# Mutating a nanobody against a gamma-butyrobetaine hydroxylase-like domain

The target was the gamma-butyrobetaine hydroxylase-like N-terminal domain-containing protein of a Planctomycetaceae bacterium.

Target sequence: MPTVEPTQLTRLDDGALRIAWSNGEVRKYTVQELRSRCPCATCRQEAVASDAEMFPVLSVGGQEKLQIVRMTPMGNYAYAIEFSDGHNTGIYSLTLLVSLGEPDQ

Starting nanobody, numbered sequentially along the chain: QVQLVESGGGLVQAGGSLRLSCAASGSISGILSMGWYRQAPGKQRELVATIDFLDGTEYADSVKGRFTISRDNAKNTVYLQMNSLKPEDTAVYYCRHALLRGLGSEAYWGQGTQVTVSS

In silico complex, binder last:
């Protein structure tokens, strides 16, 4: 079964992540979606409780300034993503990333 | 498709400097994640330096402090500034996408650019 893997990573002017995939799909990911769908144990427990993704402690100034600050390959199967709020425990598998975001043809 | 072209190699005396370029063209609309690799005769190809699309960098221990990777987003070009060159740096240098760690079999290696450091 062919493995789907990224062929290009781009940060767009609005801060969103754009990934071109080997199957020809191109997908755009808002930083908010990536942060809210973080697969780390803490974020999964919060998602199971159906709480809003607003559980980073927000100061005045809003979550609209949230950015990806680092994206580190983890072997050939995932990326560790660090956000500007300091959250860095999420390991996003390629399978997860293919399932997130919106088409961006 | 993104096409990658290496250039800037040459012959240089030990202690000298060279700047390699990796220009990307084709269907590119953003910032590149790129790596420089090198292969000396009779040795395995090794990672030299990477720069990700967020400007994060990593270097092989053997080149830290002497080589600097950088990117010009307006030109879709990644550079490797090589200072204080040693004969041990003699190799063919290749650039590739640095999208995953350890990725090898599906990416093609180009012709590369020869760097020769004479003593």
């Amino acid at each position: 079964m062919p493995t789907v893997e990224p062929t290009q990573l781009t940060r767009l002017d609005d801060g969103a992540l754009r990934i071109a995939w080997s199957n020809g799909e191109v997908r755009k990911y808002t930083v908010q979606e990536l942060r809210s769908r973080c697969p780390c144990a803490t974020c999964r427990q919060e998602a199971v409780a159906s709480d809003a993704e607003m559980f980073p402690v927000l100061s005045v100034g809003g979550q609209e300034k949230l950015q990806i600050v680092r994206m580190t390959p983890m072997g050939n199967y995932a990326y560790a993503i660090e956000f500007s709020d300091g959250h860095n425990t999420g390991i996003y598998s390629l399978t997860l990333l293919v399932s997130l975001g919106e088409p961006d043809q | 498709q993104v096409q990658l072209v290496e250039s800037g190699g040459g012959l240089v005396q030990a202690g000298g400097s060279l700047r390699l370029s990796c220009a990307a063209s084709g269907s590119i609309s953003g910032i590149l994640s790129m790596g420089w690799y090198r292969q000396a005769p009779g040795k395995q190809r090794e990672l030299v330096a990477t720069i990700d699309f967020l400007d994060g960098t990593e270097y092989a221990d053997s080149v830290k402090g002497r080589f600097t990777i950088s990117r010009d987003n307006a030109k879709n070009t990644v550079y490797l500034q090589m200072n204080s060159l040693k004969p041990e740096d003699t190799a063919v240098y290749y650039c590739r996408h640095a999208l995953l760690r350890g990725l090898g079999s599906e990416a093609y290696w180009g012709q590369g650019t020869q760097v020769t450091v004479s003593s």

Every structure and every effect on binding was a computed prediction, not a measurement.

## Trial 1. p.Arg101Leu

The predicted binding outlook for p.Arg101Leu was negative. In the binder's CDR3, Arg101 had rested against target Gly75 and shared a main-chain hydrogen bond with it. The leucine variant could not be placed reliably on the target. Leucine offers the same backbone groups, so the side chain may have mattered indirectly, through the shape of the loop.

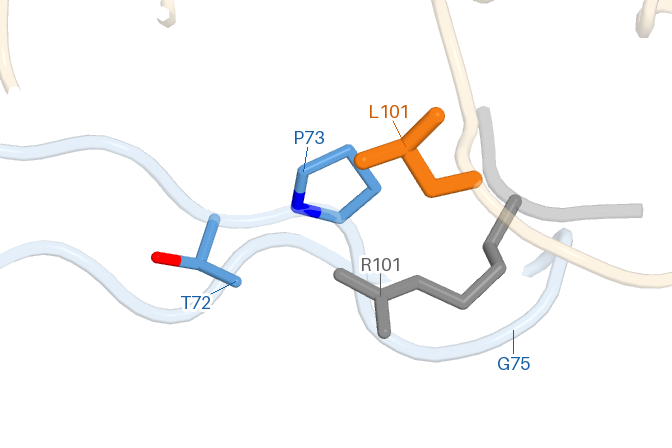
The p.Arg101Leu site, with the old side chain in gray, the new one in orange, and target Thr72, Pro73 and Gly75 in blue. Each close-up shows one of several predicted models, with close polar atoms joined by dashes; only those that persist from model to model count as bonds in the text.

## Trial 2. p.Leu54Asp

For the p.Leu54Asp variant, the computed strength of binding stayed about the same, and the parent sequence was retained. Leu54 in CDR2 had lain against target Arg11, Ile68, Val69 and Arg70, whereas aspartate only grazed Val69. Binder Leu99 and Leu100 also lost some packing. In apparent compensation, binder Asp52 formed a salt bridge with target Arg70, and binder Tyr108 hydrogen-bonded to the backbone of target Ser22.

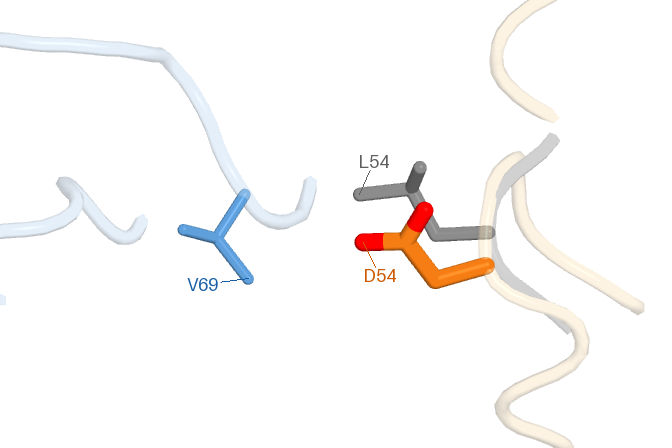
The p.Leu54Asp site beside target Val69, with the old binder laid onto the new pose.

## Trial 3. p.Ser33Arg

With p.Ser33Arg, the binder was expected to hold the target less avidly. Ser33 in CDR1 had made no persistent target contact, and the arginine variant had no well-defined binding mode. No lost contact explained the decline, although a long, charged side chain may have been hard to accommodate in place of a small one.

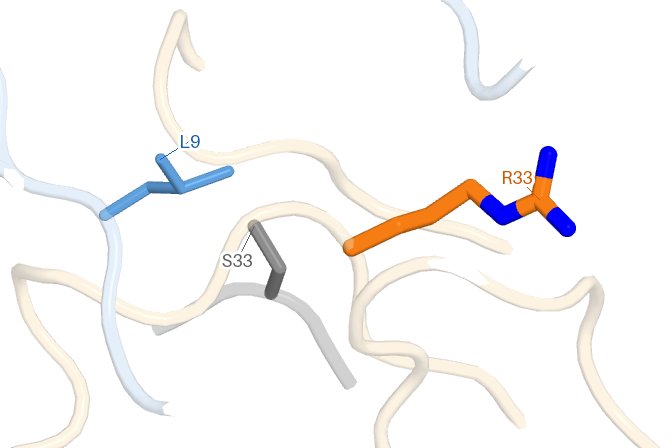
The p.Ser33Arg site with target Leu9.

## Trial 4. p.Ser29Leu

The modelled outlook for binding after p.Ser29Leu was unfavorable. Ser29 in CDR1 had only brushed target Gln8, and with leucine the binder's placement became uncertain. So faint a contact gave little explanation, but added hydrophobic bulk evidently brought no benefit here.

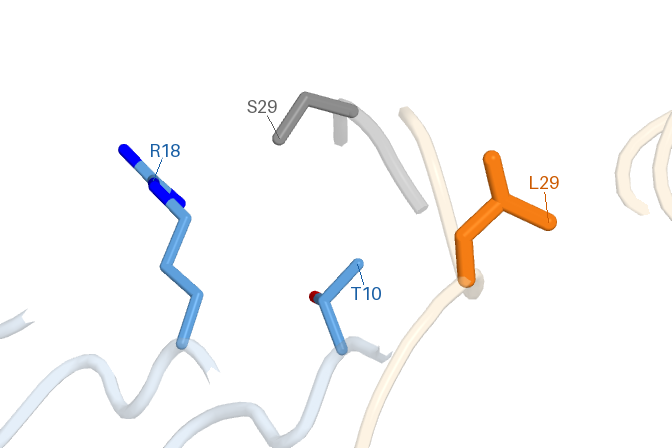
The p.Ser29Leu variant laid onto the earlier design's pose, near target Thr10 and Arg18.

## Trial 5. p.Ser33Thr

For p.Ser33Thr, predicted binding strength persisted at about the same level, and the mutation was not carried forward. Binder Ser33 had no stable target contact to lose. Threonine preserves its hydroxyl and adds only a methyl group, which may be why it fared better than arginine. Its pose was too uncertain to confirm this.

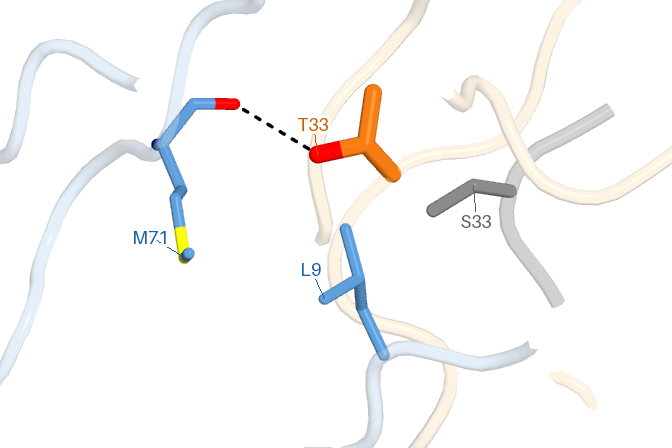
The p.Ser33Thr site with target Leu9 and Met71.

## Trial 6. p.Leu99Gln

With p.Leu99Gln, the nanobody was predicted to bind less tightly. Leu99 in CDR3 had nestled against target Thr7 and Leu9 while its backbone hydrogen-bonded to target Tyr79. No dependable pose emerged for glutamine. Its polar amide, which is costly to remove from water, was probably a poor substitute beside the hydrocarbon of target Leu9.

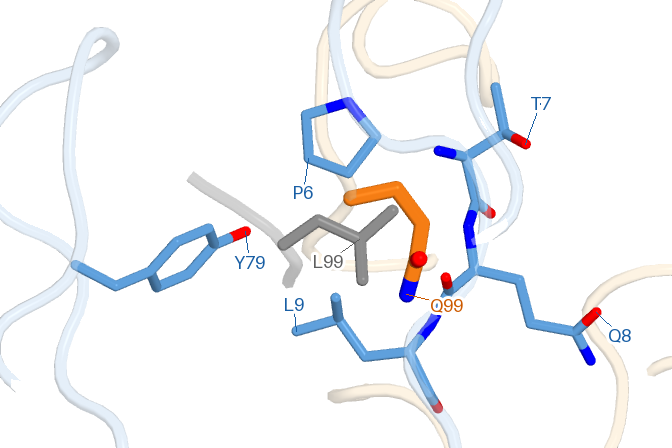
The p.Leu99Gln variant laid onto the earlier design's pose, with target Pro6, Thr7, Gln8, Leu9 and Tyr79.

## Trial 7. p.Phe53Ile + p.Tyr108Asn

The computed binding outlook for p.Phe53Ile + p.Tyr108Asn was positive, and both mutations entered the parent sequence. Phe53 in CDR2 had contacted target Leu9, Thr10, Arg11, Leu17 and Met71, of which the smaller isoleucine kept only Arg11. Binder position 108 had no lasting target contact before or after, while the backbone of binder Ser105 gained a hydrogen bond to target Glu5. The reduced packing did not explain the improvement, and neither mutation could be credited alone.

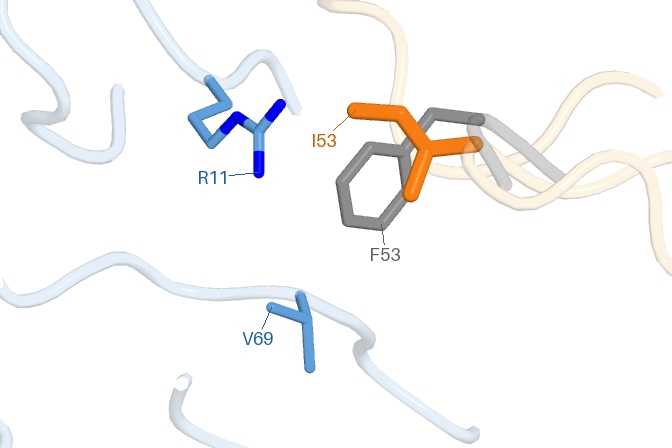
The p.Phe53Ile site with target Arg11 and Val69, the old binder laid onto the new pose.

## Trial 8. p.Leu32Met

For the p.Leu32Met variant, the predicted strength of binding grew, and it became the parent sequence. Leu32 in CDR1 had touched target Leu9 and Met71 and formed a main-chain hydrogen bond with Leu9. Methionine preserved these interactions and also reached target Thr10, Arg11 and Arg70, while binder Leu103 met target Glu5. The longer, unbranched side chain probably followed the surface of the target's strands more closely.

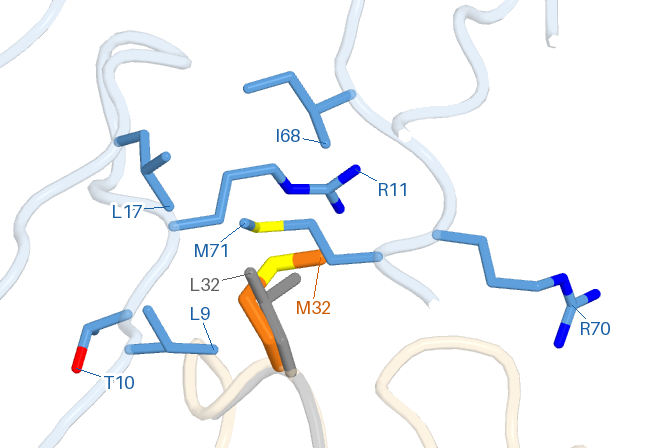
The p.Leu32Met site among target Leu9, Thr10, Arg11, Leu17, Ile68, Arg70 and Met71.

## Trial 9. p.Met32Tyr + p.Leu100Asn

With p.Met32Tyr + p.Leu100Asn, the binder was expected to bind far less avidly. Binder Met32 had spread across the target's strands, and Leu100 in CDR3 had sat against target Pro73, Asn76, Tyr79 and Leu94, its backbone hydrogen-bonded to Tyr79. The variant found no convincing pose. A rigid ring at position 32, a polar amide facing a largely nonpolar patch at position 100, or both could have been responsible.

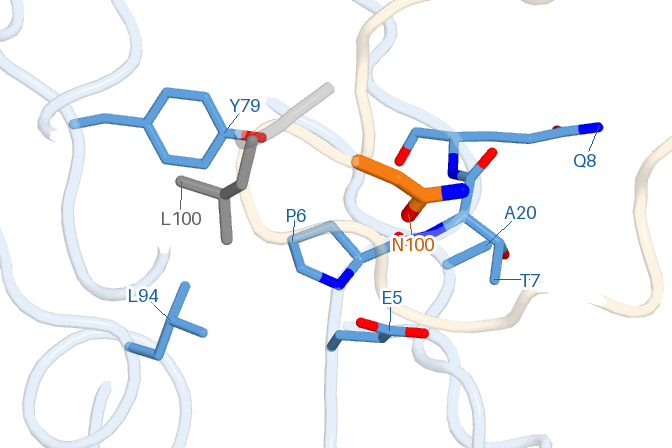
The p.Leu100Asn site, with the variant laid onto the earlier design's pose and target residues including Pro6, Tyr79 and Leu94.

## Trial 10. p.Leu99Tyr

For p.Leu99Tyr, the predicted outlook for binding was negative. Binder Leu99 had fitted against target Pro6, Thr7 and Leu9. Tyrosine instead met target Pro73, with a hydrogen bond from its backbone to target Tyr79, and binder Leu100 lost those same interactions. Binder Leu54 also parted from target Val69. The ring seemed to displace its neighbor while abandoning a surface better suited to leucine.

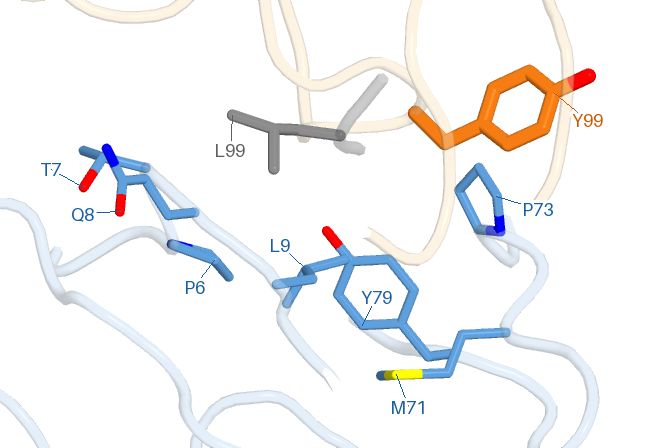
The p.Leu99Tyr site with target Pro6, Thr7, Gln8, Leu9, Met71, Pro73 and Tyr79.

## Trial 11. p.Ile31His

For the p.Ile31His variant, modelled binding strengthened, and the mutation joined the parent sequence. Ile31 in CDR1 had merely skimmed target Leu9 and Thr10, whereas histidine lay against target Arg11, and the pose shifted. The main-chain hydrogen bond to target Arg11 passed from binder Gly30 to His31. Likewise, the main-chain bond and packing with target Leu9 passed from binder Met32 to Ser33. Val2 in the binder's framework also reached target Gln8.

In effect, CDR1 slid by one residue along the target strand. The gain may have come from this new register as much as from the imidazole ring itself.

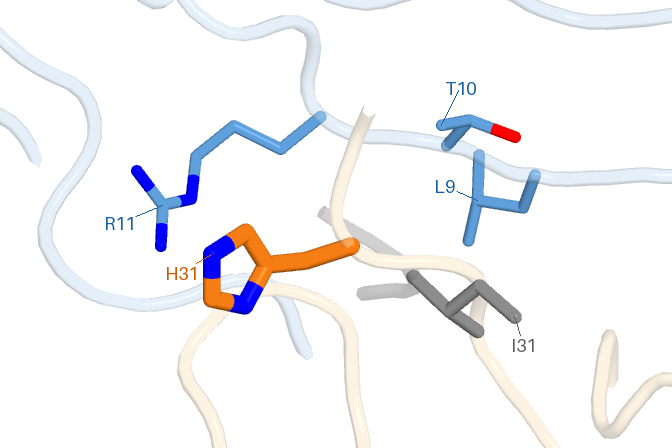
The p.Ile31His site with target Leu9, Thr10 and Arg11.

## Trial 12. p.Ile53Glu

With p.Ile53Glu, the binder was predicted to grip the target far more weakly. In the shifted pose, binder Ile53 had contacted target Leu9, Thr10, Arg11 and Met71, and its backbone had hydrogen-bonded to Arg11. The glutamate variant could not be positioned with confidence. Despite the nearby arginine, burying a carboxylate beside leucine and methionine probably cost more than any charge pairing could return.

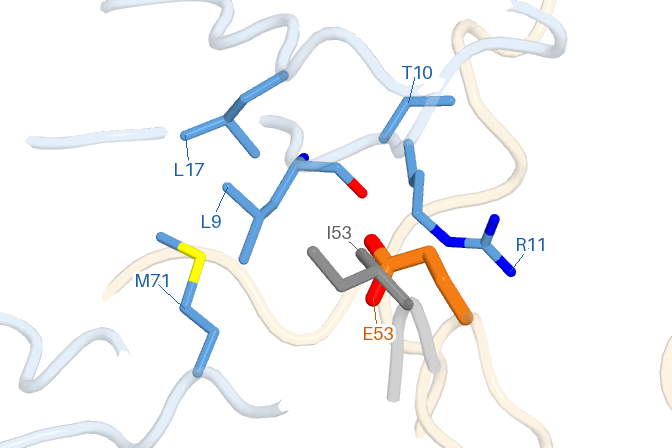
The p.Ile53Glu variant laid onto the earlier design's pose, with target Leu9, Thr10, Arg11, Leu17 and Met71.

## Trial 13. p.Leu100Phe

The computed binding outlook for p.Leu100Phe was favorable, and the mutation was carried forward. Binder Leu100 had contacted target Pro6, Asn76, Tyr79 and Leu94; phenylalanine kept them all and added Pro73. Binder Met32 gained contact with target Thr10, although binder Arg101 lost its hydrogen bond and packing with target Gly75. Aromatic rings pair well with proline and tyrosine, and the broader side chain probably covered this patch more fully.

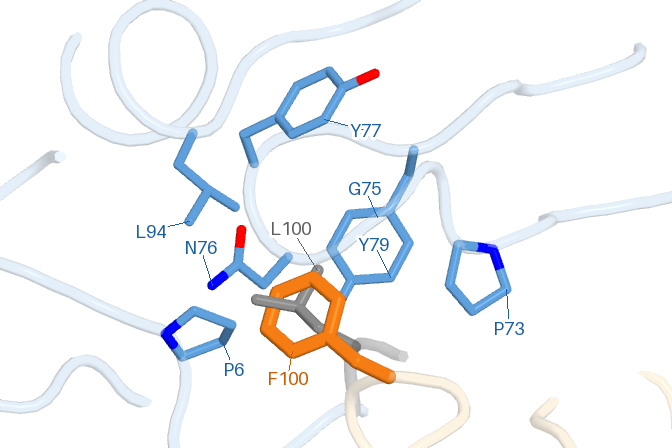
The p.Leu100Phe site among target Pro6, Pro73, Gly75, Asn76, Tyr77, Tyr79 and Leu94.

## Trial 14. p.Phe100Asp

For the p.Phe100Asp variant, predicted binding strength shrank sharply. Aspartate sustained none of the contacts that binder Phe100 had made with target Pro6, Pro73, Asn76, Tyr79 and Leu94. Binder Leu99 lost its backbone hydrogen bond to target Tyr79, and binder Val2 left target Gln8, while binder Arg101 picked up target Asn76. A short, charged side chain presumably preferred water to this hydrophobic patch, depriving CDR3 of an anchor.

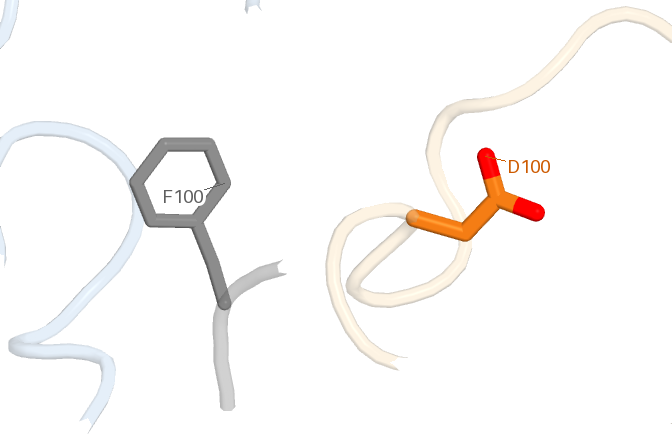
The p.Phe100Asp site, with the old binder laid onto the new pose and no target residue close enough to be drawn.

## Trial 15. p.Ser29Glu

With p.Ser29Glu, the nanobody was expected to bind much less avidly. Binder Ser29 had made only glancing contact with target Thr10, Leu12 and Asp13, and the variant's pose was unresolved. Those contacts did not explain so large a loss. Repulsion from Asp13 was possible, but uncharged leucine had also fared worse in an earlier parent sequence, suggesting a preference for a small residue.

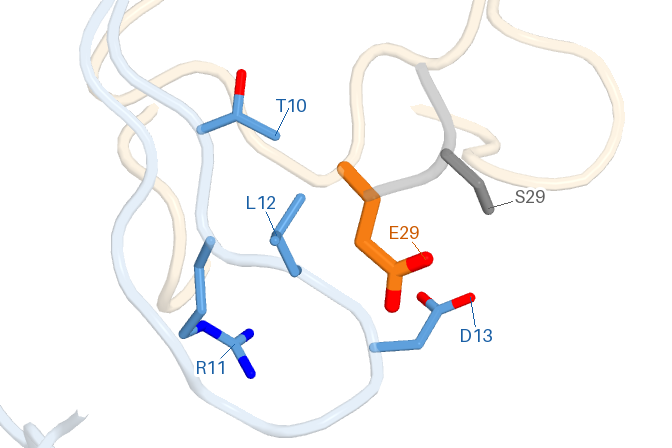
The p.Ser29Glu variant laid onto the earlier design's pose, with target Thr10, Arg11, Leu12 and Asp13.

## Trial 16. p.Ile53Tyr

The modelled binding outlook for p.Ile53Tyr was strongly negative. Binder Ile53 had fitted among target Leu9, Thr10, Arg11 and Met71, but tyrosine yielded no trustworthy pose. Phenylalanine had occupied this site in the starting design, so a ring was not inherently excluded. The added hydroxyl, or reduced room after the intervening mutations, may have been the obstacle.

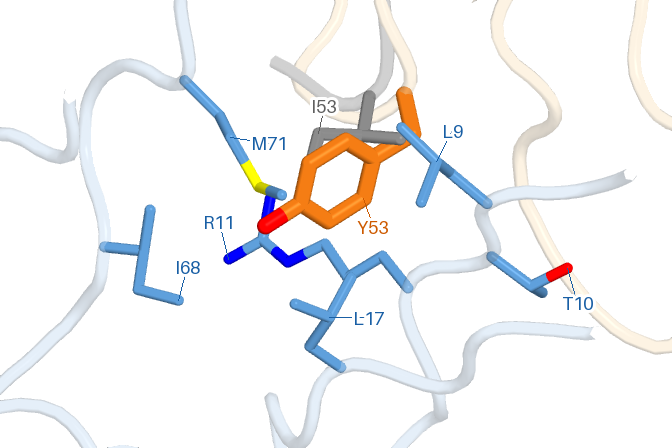
The p.Ile53Tyr site with target Leu9, Thr10, Arg11, Leu17, Ile68 and Met71.

## The final design and the target's preferences

The best design carried p.Ile31His + p.Leu32Met + p.Phe53Ile + p.Leu100Phe + p.Tyr108Asn. It was predicted to bind far better than the starting nanobody, and its interface was modelled with confidence.

Final sequence: QVQLVESGGGLVQAGGSLRLSCAASGSISGHMSMGWYRQAPGKQRELVATIDILDGTEYADSVKGRFTISRDNAKNTVYLQMNSLKPEDTAVYYCRHALFRGLGSEANWGQGTQVTVSS

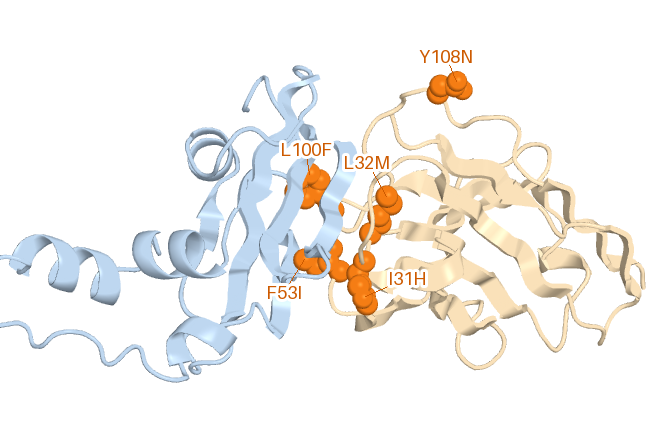
The whole final complex, with the target in pale blue, the binder in pale orange, and side chains that differ from the start as orange spheres.

The predictions favored a binder that paired its backbone with a target strand and supported that pairing with hydrophobic side chains. In CDR1, His31 and Ser33 supplied the main-chain bonds to target Arg11 and Leu9, with a flexible methionine between them. In CDR2, nonpolar Ile53 suited the surface around target Leu9 and Met71, while Leu54 covered target Ile68 to Arg70 but had tolerated aspartate in the starting design. In CDR3, the preference was for leucine at position 99, against target Pro6 to Leu9, and for phenylalanine at position 100, among target Pro6, Pro73, Tyr79 and Leu94.

The predictions disfavored acidic residues at binder positions 53 and 100, tyrosine at 53 or 99, glutamine at 99 and, in the starting design, leucine in place of Arg101. They also favored keeping binder positions 29 and 33 small, even where those residues had seemed to contribute little direct contact.